# Designing an antibody Fv against 5-methylcytosine-specific restriction enzyme A from Bacillota

Target sequence: MPNKDDFLKEIQKLLNGAKSKGASYIDINSGEVHRSLGGYPGKKHAMPSCCDAMYELMKDNDEIISAPQSGKGASLTIRYYI

Starting Fv, each chain numbered sequentially: VH: EVQLQQSGADLVKPGASVKLSCTASGFPFIVHFLHWVKQRPEQGLEWIGRILAVIDKTKYDPKFQGKATITTDTSSNTAYLQLSSLTSEDTAVYYCASVLGEQPGRMGYWGQGTSVTVSS VL: DIQMTQSPASLSASVGETVTITCRASGNVKGFLAWYQQKQGKSPQLLVYSTSNLADGVPSRFSGSGSGTQYSLKINSLQPEDFGSYYCQHYYSKPFTFGGGTKLEIK

In silico complex, binder last:
Amino acid sequence: MPNKDDFLKEIQKLLNGAKSKGASYIDINSGEVHRSLGGYPGKKHAMPSCCDAMYELMKDNDEIISAPQSGKGASLTIRYYI
Amino acid sequence: EVQLQQSGADLVKPGASVKLSCTASGFPFIVHFLHWVKQRPEQGLEWIGRILAVIDKTKYDPKFQGKATITTDTSSNTAYLQLSSLTSEDTAVYYCASVLGEQPGRMGYWGQGTSVTVSS
Amino acid sequence: DIQMTQSPASLSASVGETVTITCRASGNVKGFLAWYQQKQGKSPQLLVYSTSNLADGVPSRFSGSGSGTQYSLKINSLQPEDFGSYYCQHYYSKPFTFGGGTKLEIK
């Protein structure tokens, strides 16, 4: 089961990849991140830790594009500006 | 309908503290940045800070560090601004405002403002 | 901290005229720039975000432009309801500072 540090590393890898491609932003979805590291979907998933990692990496001008009502679920999508 | 309803006017003495409230309706409060803005009489707007309730994370203009404290109560969709050690420089109208992401119409919902008057 | 220098501080114009208000940032704000209108005794209202995007319900006679450190709000064919105060604000990095404001008076 991935922990928050695993999610932080994966998200940072995605951000670095977008930067190397010259993108102006990247939209990252929590469900996709968790699936790429495994353990989701399933009853013992770590989606709250994935969402926490995504929120932690937000810069001042980054934006929440969509989110579940709880704020922490598979529909969380954040736009990170590069 | 999106609404930000602020608490009523306060008249307070120097050295006291005041706690202003801003109650949100018509949008998911927990995932929207909620900002506080100060406007002194006949002067411009000053950004105080913001909070993202889902992670209880605040950011402040350094000029308001130690003066202002932003908190939330997610069960009531309410944000608070506490101002401490009041002086005449704190006499102002205080606005709360919600800033949505990039989607059209998600920017710039403002409360009606709360007047705080600091006098001896 | 990025400071916003807004000009002019006050402006008098007639109905039907075109006016331009400018903001200069002390650092590159990369298009994270908004404009607000505030009428006397009212809360500010968003006019423009991301430099040039009009907020919902804002008439097309308003337009924003600029890049880097230099930004402008243009109001074509002024109407009586356009007088009031105008503020720019960057939201690139905290603190999200406002310009000093422009008071627009109708002659």

All structures and effects here are computed from a model's assessment of the interface, not measured.

## Trial 1

Heavy K59 forms a salt bridge with target D60, light K94 and F96 also touch D60, and light F32 lies against target N61 and Y81. What follows from heavy K59R with light F32L/K94H/F96Y?

Prediction: The modelled interface deteriorates sharply. Light H94 and Y96 hydrogen-bond to D60, but apparently cannot make up for losing the salt bridge and the aromatic packing on Y81.

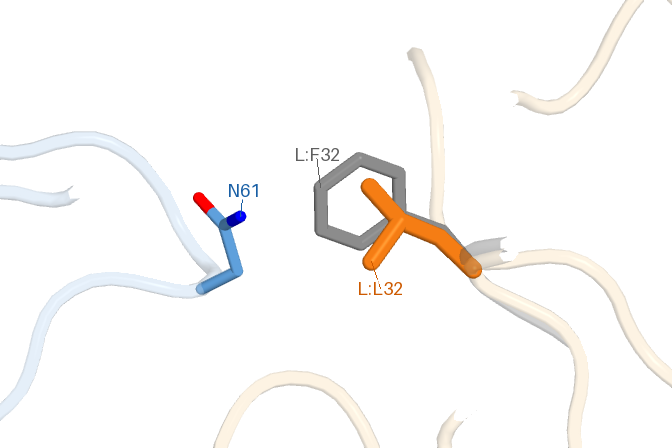
Light F32L near target N61, with old side chains gray, new ones orange and target residues blue. Dashes in these pictures mark polar contacts in a single prediction; the description keeps to bonds found in a majority of the models.

## Trial 2

Heavy F33 rests on target M58, while heavy G101 grazes target E63 and I64. How does heavy F33Y/G101L fare?

Prediction: The pair is tolerated, leaving the running best unchanged. Tyrosine keeps the ring against M58, and leucine packs against target I64 and S66 without evident benefit.

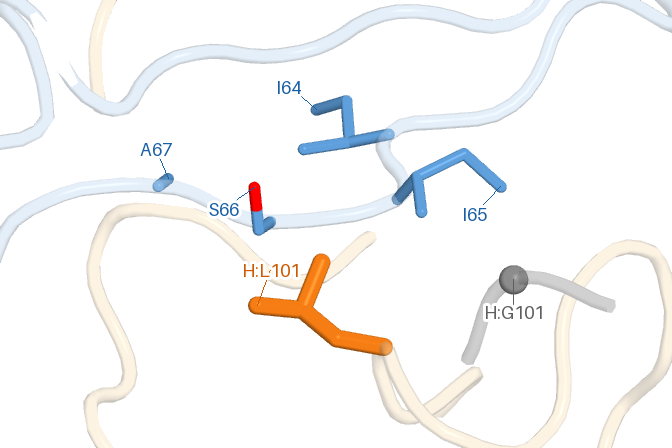
Heavy G101L beside target I64 through A67.

## Trial 3

Heavy V31 contacts target A67 and G71. What happens when it changes alongside the lightly touching glycine, in heavy V31L/G101N?

Prediction: This is strongly damaging. Leucine loses G71, asparagine only brushes target I64, and heavy L52 leaves I64. Heavy R50 and light K94 trade bonds to target D60's backbone for salt bridges, suggesting a shifted fit.

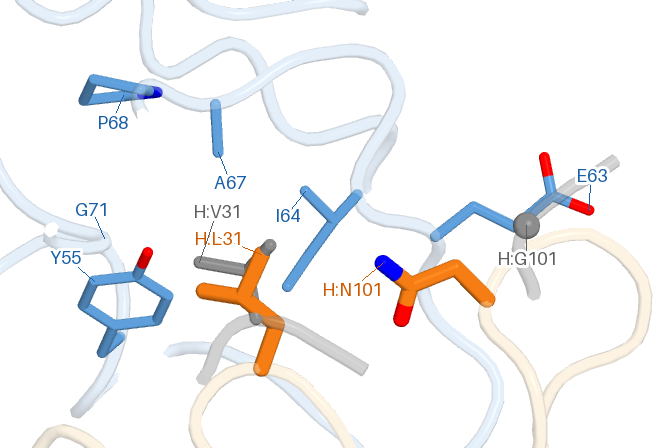
Heavy V31L/G101N with target I64, A67 and G71.

## Trial 4

Neither heavy E102 in CDR-H3 nor light K30 in CDR-L1 holds a steady contact. Does heavy E102T with light K30R matter?

Prediction: The modelled interface improves, giving a new running best. Arginine hydrogen-bonds to the backbone of target I82. Threonine makes no lasting contact, though removing a negative charge near this acidic surface may help.

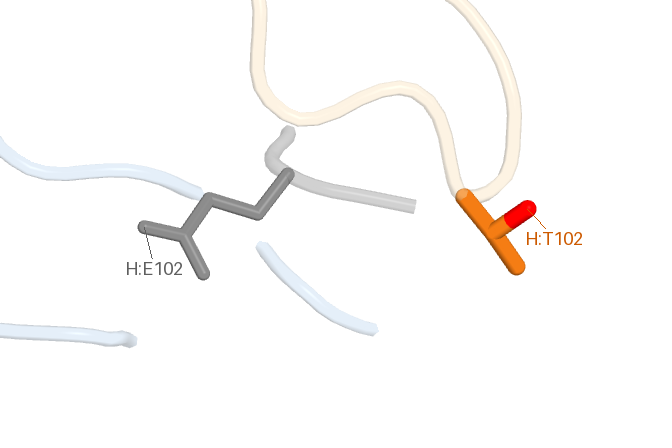
Heavy E102T, with no target residue close enough to draw.

## Trial 5

Heavy F33, I55 and K59 contact target M58, Y55 and D60 respectively, and light R30 bonds to target I82. What does heavy F33K/I55M/K59S with light R30M do?

Prediction: The modelled interface deteriorates greatly. Heavy K33 reaches target D62's backbone and heavy R50 gains a salt bridge, but the M58 packing, heavy K59's salt bridge and the I82 bond vanish. Heavy L52 also loses its packing, so several causes are plausible.

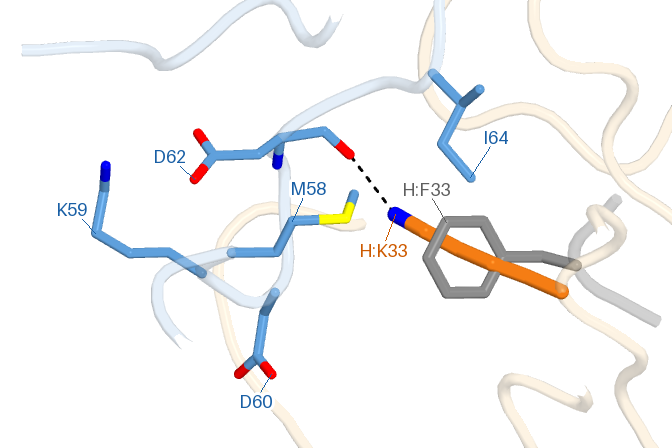
Heavy F33K among target M58, D60 and D62.

## Trial 6

Heavy V54 sits against target Y55, G71 and K72, and light S93 skims target D60. What comes of heavy V54Y with light S93R?

Prediction: Severe damage results, although tyrosine hydrogen-bonds to target D52 and K72 and arginine packs against D60. The ring may be too bulky, since contact with G71 disappears and heavy L52 leaves target I64.

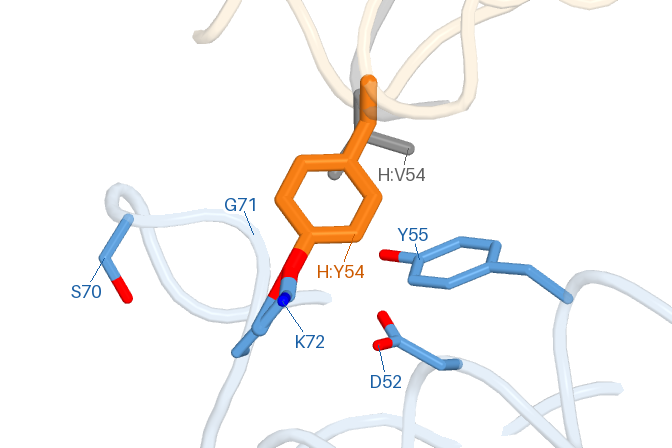
Heavy V54Y near target D52, Y55 and K72.

## Trial 7

In CDR-H2, heavy V54 and I55 both touch Y55 on a target helix. How does the conservative heavy V54L/I55M compare?

Prediction: It is damaging. Both residues keep their partners, so the contacts offer no explanation. Compact, beta-branched side chains may suit this surface better.

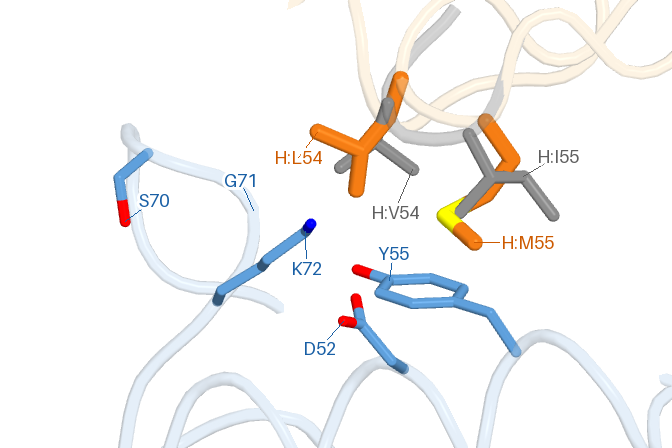
Heavy V54L/I55M around target Y55, G71 and K72.

## Trial 8

Heavy G105 has no stable partner, and light Y92 bonds through its backbone to target N61. What is the effect of heavy G105N with light Y92N?

Prediction: The pair is advantageous and joins the running best. Heavy N105 hydrogen-bonds to N61 and target D60's backbone, light N92 keeps the existing bond, and heavy T102 bonds to target E63. Small amides probably suit this polar loop.

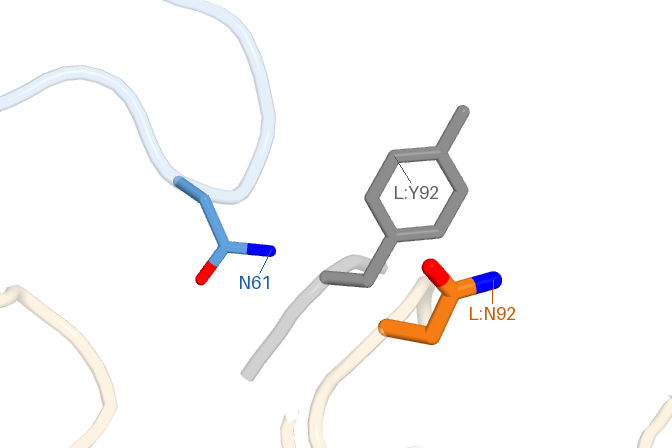
Light Y92N beside target N61.

## Trial 9

Heavy P28 lacks steady contacts, and heavy I30 brushes target Q69 through G71. Heavy I55 touches target Y55, and heavy P104 touches target N61 and D62. Where does heavy P28N/I30L/I55T/P104S lead?

Prediction: The modelled interface improves, and all four are carried forward. Heavy N28 bonds to the backbone of target P68 and Q69, L30 packs against target S70, and T55 retains Y55. Heavy S104 loses contact and T102 leaves target E63, but heavy Q103 gains a backbone bond to target I64 and packing on I65. Removing proline may let CDR-H3 settle along that strand.

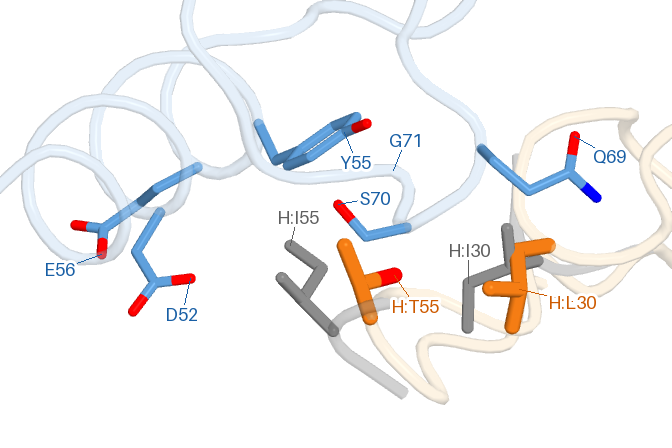
Heavy I55T/I30L with target Y55 and S70.

## Trial 10

Heavy N28 bonds to target P68 and Q69, heavy K57 grazes target E56, heavy T102 rests on target I64, and light N92 bonds to target N61. What about heavy N28T/K57N/T102M with light N92S?

Prediction: The modelled interface deteriorates. Methionine keeps I64, but the shorter threonine and serine lose both asparagines' hydrogen bonds, a likely cost. Heavy Q103's backbone bond goes too.

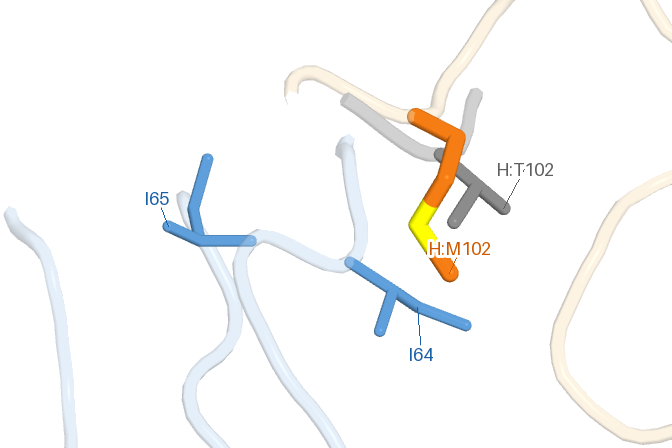
Heavy T102M beside target I64 and I65.

## Trial 11

Heavy L30, V31 and T102 touch target S70, A67 and I64 respectively, while heavy L52 spans target Y55 and I64. How does the bulkier heavy L30R/V31Y/L52F/T102Y perform?

Prediction: It is heavily damaging. Heavy R30 and Y31 bond to the target loop around S70, F52 keeps its partners, and Y102 moves to A67. Heavy N28 and Q103 lose their hydrogen bonds, perhaps through crowding.

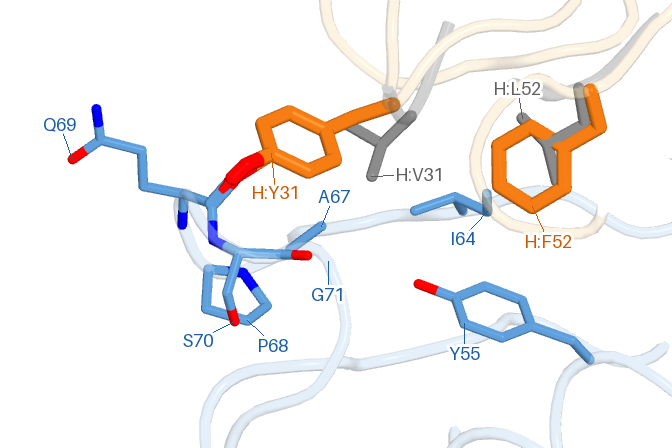
Heavy V31Y/L52F with target Y55, I64 and A67 through G71.

## Trial 12

Heavy N28 holds the target's P68 and Q69 backbone, heavy V31 touches target A67, heavy G101 now shares a backbone bond with target I64, and light S93 skims target D60. What does heavy N28R/V31I/G101I with light S93A bring?

Prediction: The modelled interface deteriorates. Heavy I31 and light A93 keep similar contacts, but the hydrogen bonds from heavy 28, 101 and 103 disappear, plausibly loosening the hold on both loop and strand.

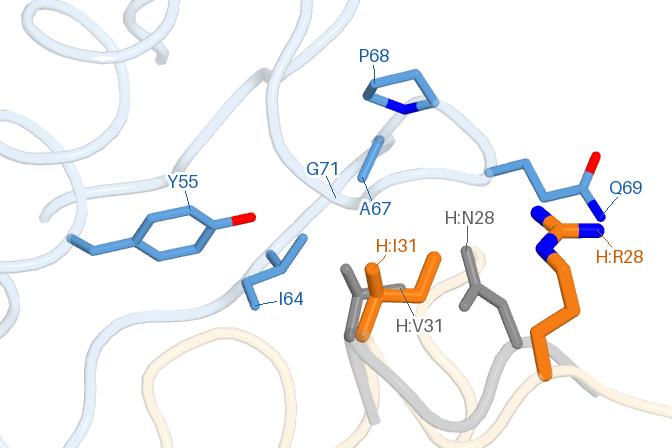
Heavy V31I/N28R near target A67, P68 and Q69.

## Trial 13

Light R30 bonds to target I82's backbone, and light F32 lies against target N61 and Y81. How is light R30Y/F32Y received?

Prediction: These replacements are damaging. Light Y32 preserves the ring contacts, whereas Y30 finds no steady partner, making the lost arginine the likelier cause. Heavy Q103's backbone bond also drops out.

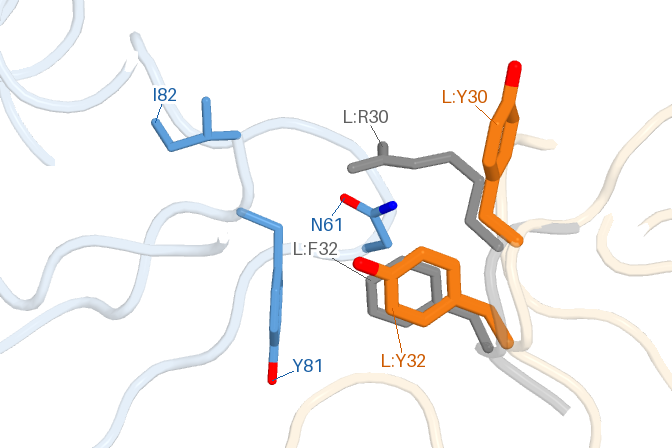
Light F32Y/R30Y with target N61, Y81 and I82.

## Trial 14

Heavy T102 packs against target I64, while heavy Q103 bonds to its backbone and touches target I65. What results from heavy T102G/Q103K?

Prediction: The change is tolerated but not kept. Both new residues merely brush the strand, so heavy Q103's bond seems dispensable, and its loss alone is unlikely to explain earlier setbacks.

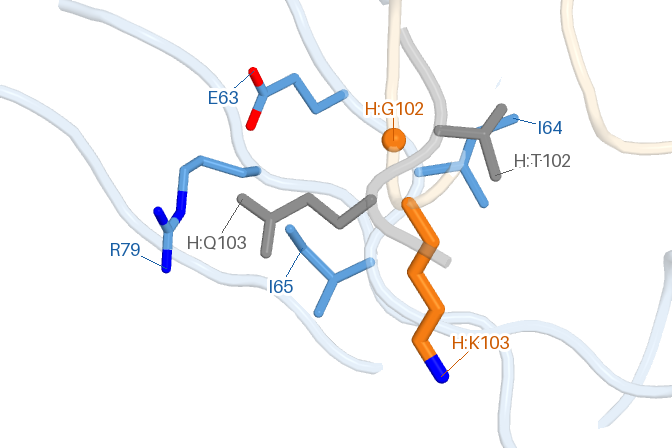
Heavy Q103K/T102G along target E63, I64 and I65.

## Trial 15

Heavy N28 and L30 engage target P68 through S70, heavy T55 touches target Y55, and light K94 holds target D60. How does heavy N28R/L30V/T55I with light K94F turn out?

Prediction: The modelled interface deteriorates. Heavy I55 and light F94 retain their contacts, but arginine bonds only to target Q69 and valine loses S70. Those losses may contribute, as may the disappearance of heavy K59's salt bridge.

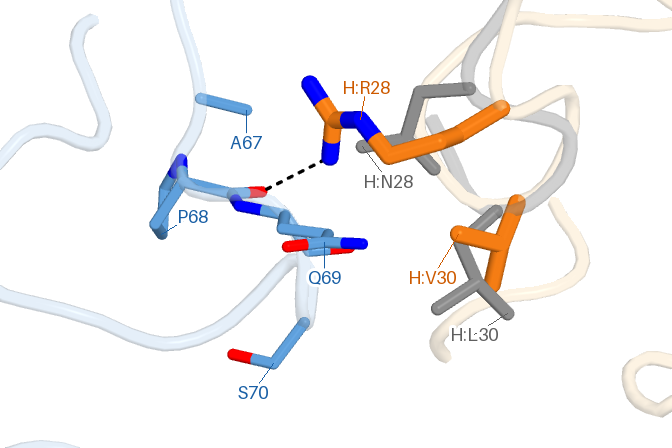
Heavy N28R/L30V beside target A67 through S70.

## Trial 16

Heavy Q103 engages target I64 and I65, and light N92 bonds to target N61 through backbone and side chain. What does heavy Q103N with light N92Y change?

Prediction: The pair is tolerated, and the running best stands. Heavy N103 keeps both contacts, and tyrosine keeps the backbone bond. This hints that heavy G105N mattered more than light Y92N in trial 8.

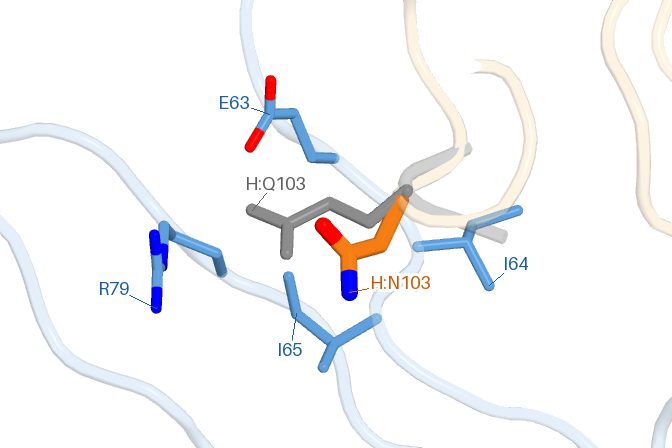
Heavy Q103N near target I64 and I65.

## Trial 17

Heavy R50 hydrogen-bonds to target D60's backbone, and light S93 lightly touches the same residue. What is expected of heavy R50Y with light S93L?

Prediction: The modelled interface deteriorates. Leucine still only grazes D60, and heavy Q103 loses its bond. Tyrosine bonds to the aspartate but removes a positive charge beside it, probably a poor exchange.

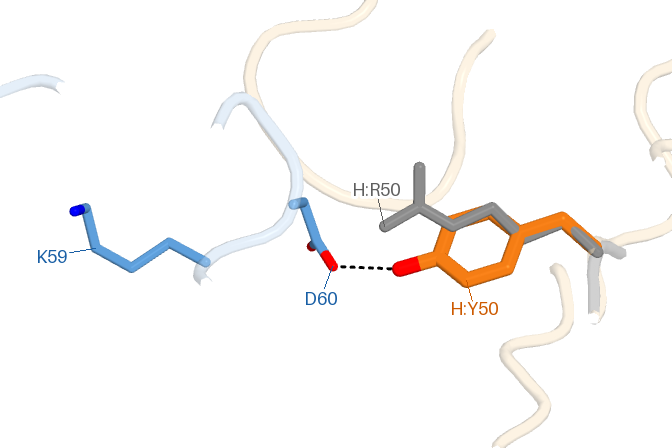
Heavy R50Y next to target K59 and D60.

## Trial 18

Heavy N28 and L30 contact target P68 through S70, while light R30 and N92 bond to target I82 and N61 respectively. How does heavy N28K/L30I with light R30H/N92D fare?

Prediction: The combination is damaging. Aspartate preserves the N61 bonds, but heavy K28 and I30 only brush their loop, and histidine loses I82. Weaker anchoring at both sites is a likely reason.

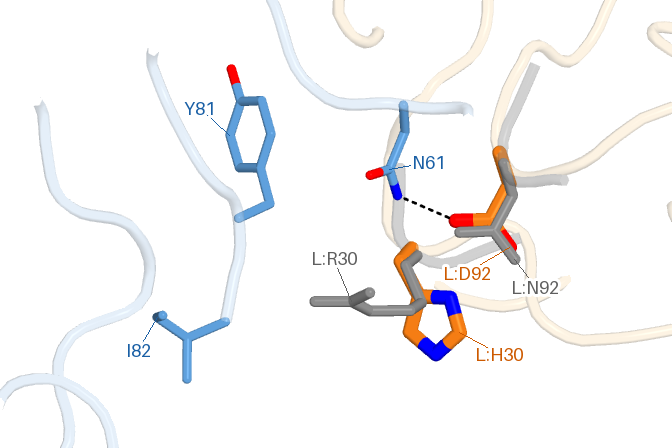
Light N92D/R30H with target N61, Y81 and I82.

## What the target wants

The overall best comes from trial 9, and its confidently predicted interface is greatly improved over the start. It carries heavy P28N/I30L/I55T/E102T/P104S/G105N and light K30R/Y92N.

Final sequence: VH: EVQLQQSGADLVKPGASVKLSCTASGFNFLVHFLHWVKQRPEQGLEWIGRILAVTDKTKYDPKFQGKATITTDTSSNTAYLQLSSLTSEDTAVYYCASVLGTQSNRMGYWGQGTSVTVSS VL: DIQMTQSPASLSASVGETVTITCRASGNVRGFLAWYQQKQGKSPQLLVYSTSNLADGVPSRFSGSGSGTQYSLKINSLQPEDFGSYYCQHYNSKPFTFGGGTKLEIK

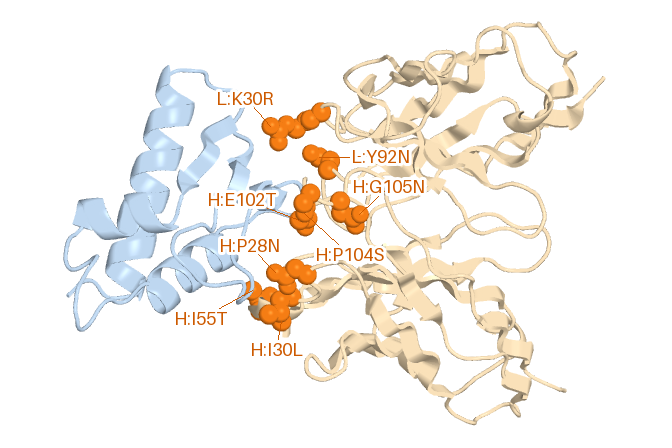
The final complex, with the target pale blue, the binder pale orange and changed side chains as orange spheres.

The predictions favor surrounding target D60 with positive heavy R50 and K59, supported by light K94 and F96. They favor aromatic rings at heavy 33 for target M58 and at light 32 for target N61 and Y81. Target Y55 suits heavy L52 with compact V54 and T55.

Exposed target backbone offers further anchors, for heavy N28 at P68 and Q69 and light R30 at I82. Heavy L30 and V31 supply modest packing nearby. Heavy N105 belongs to an advantageous pair, although its bonds do not persist in the final model. Heavy 102 and 103 and light 92 accept some variation.

The predictions discourage enlarging heavy 31 or 54, replacing heavy N28 or light R30, and disturbing the basic residues around D60. Because replacements always came in groups, these preferences remain inferences.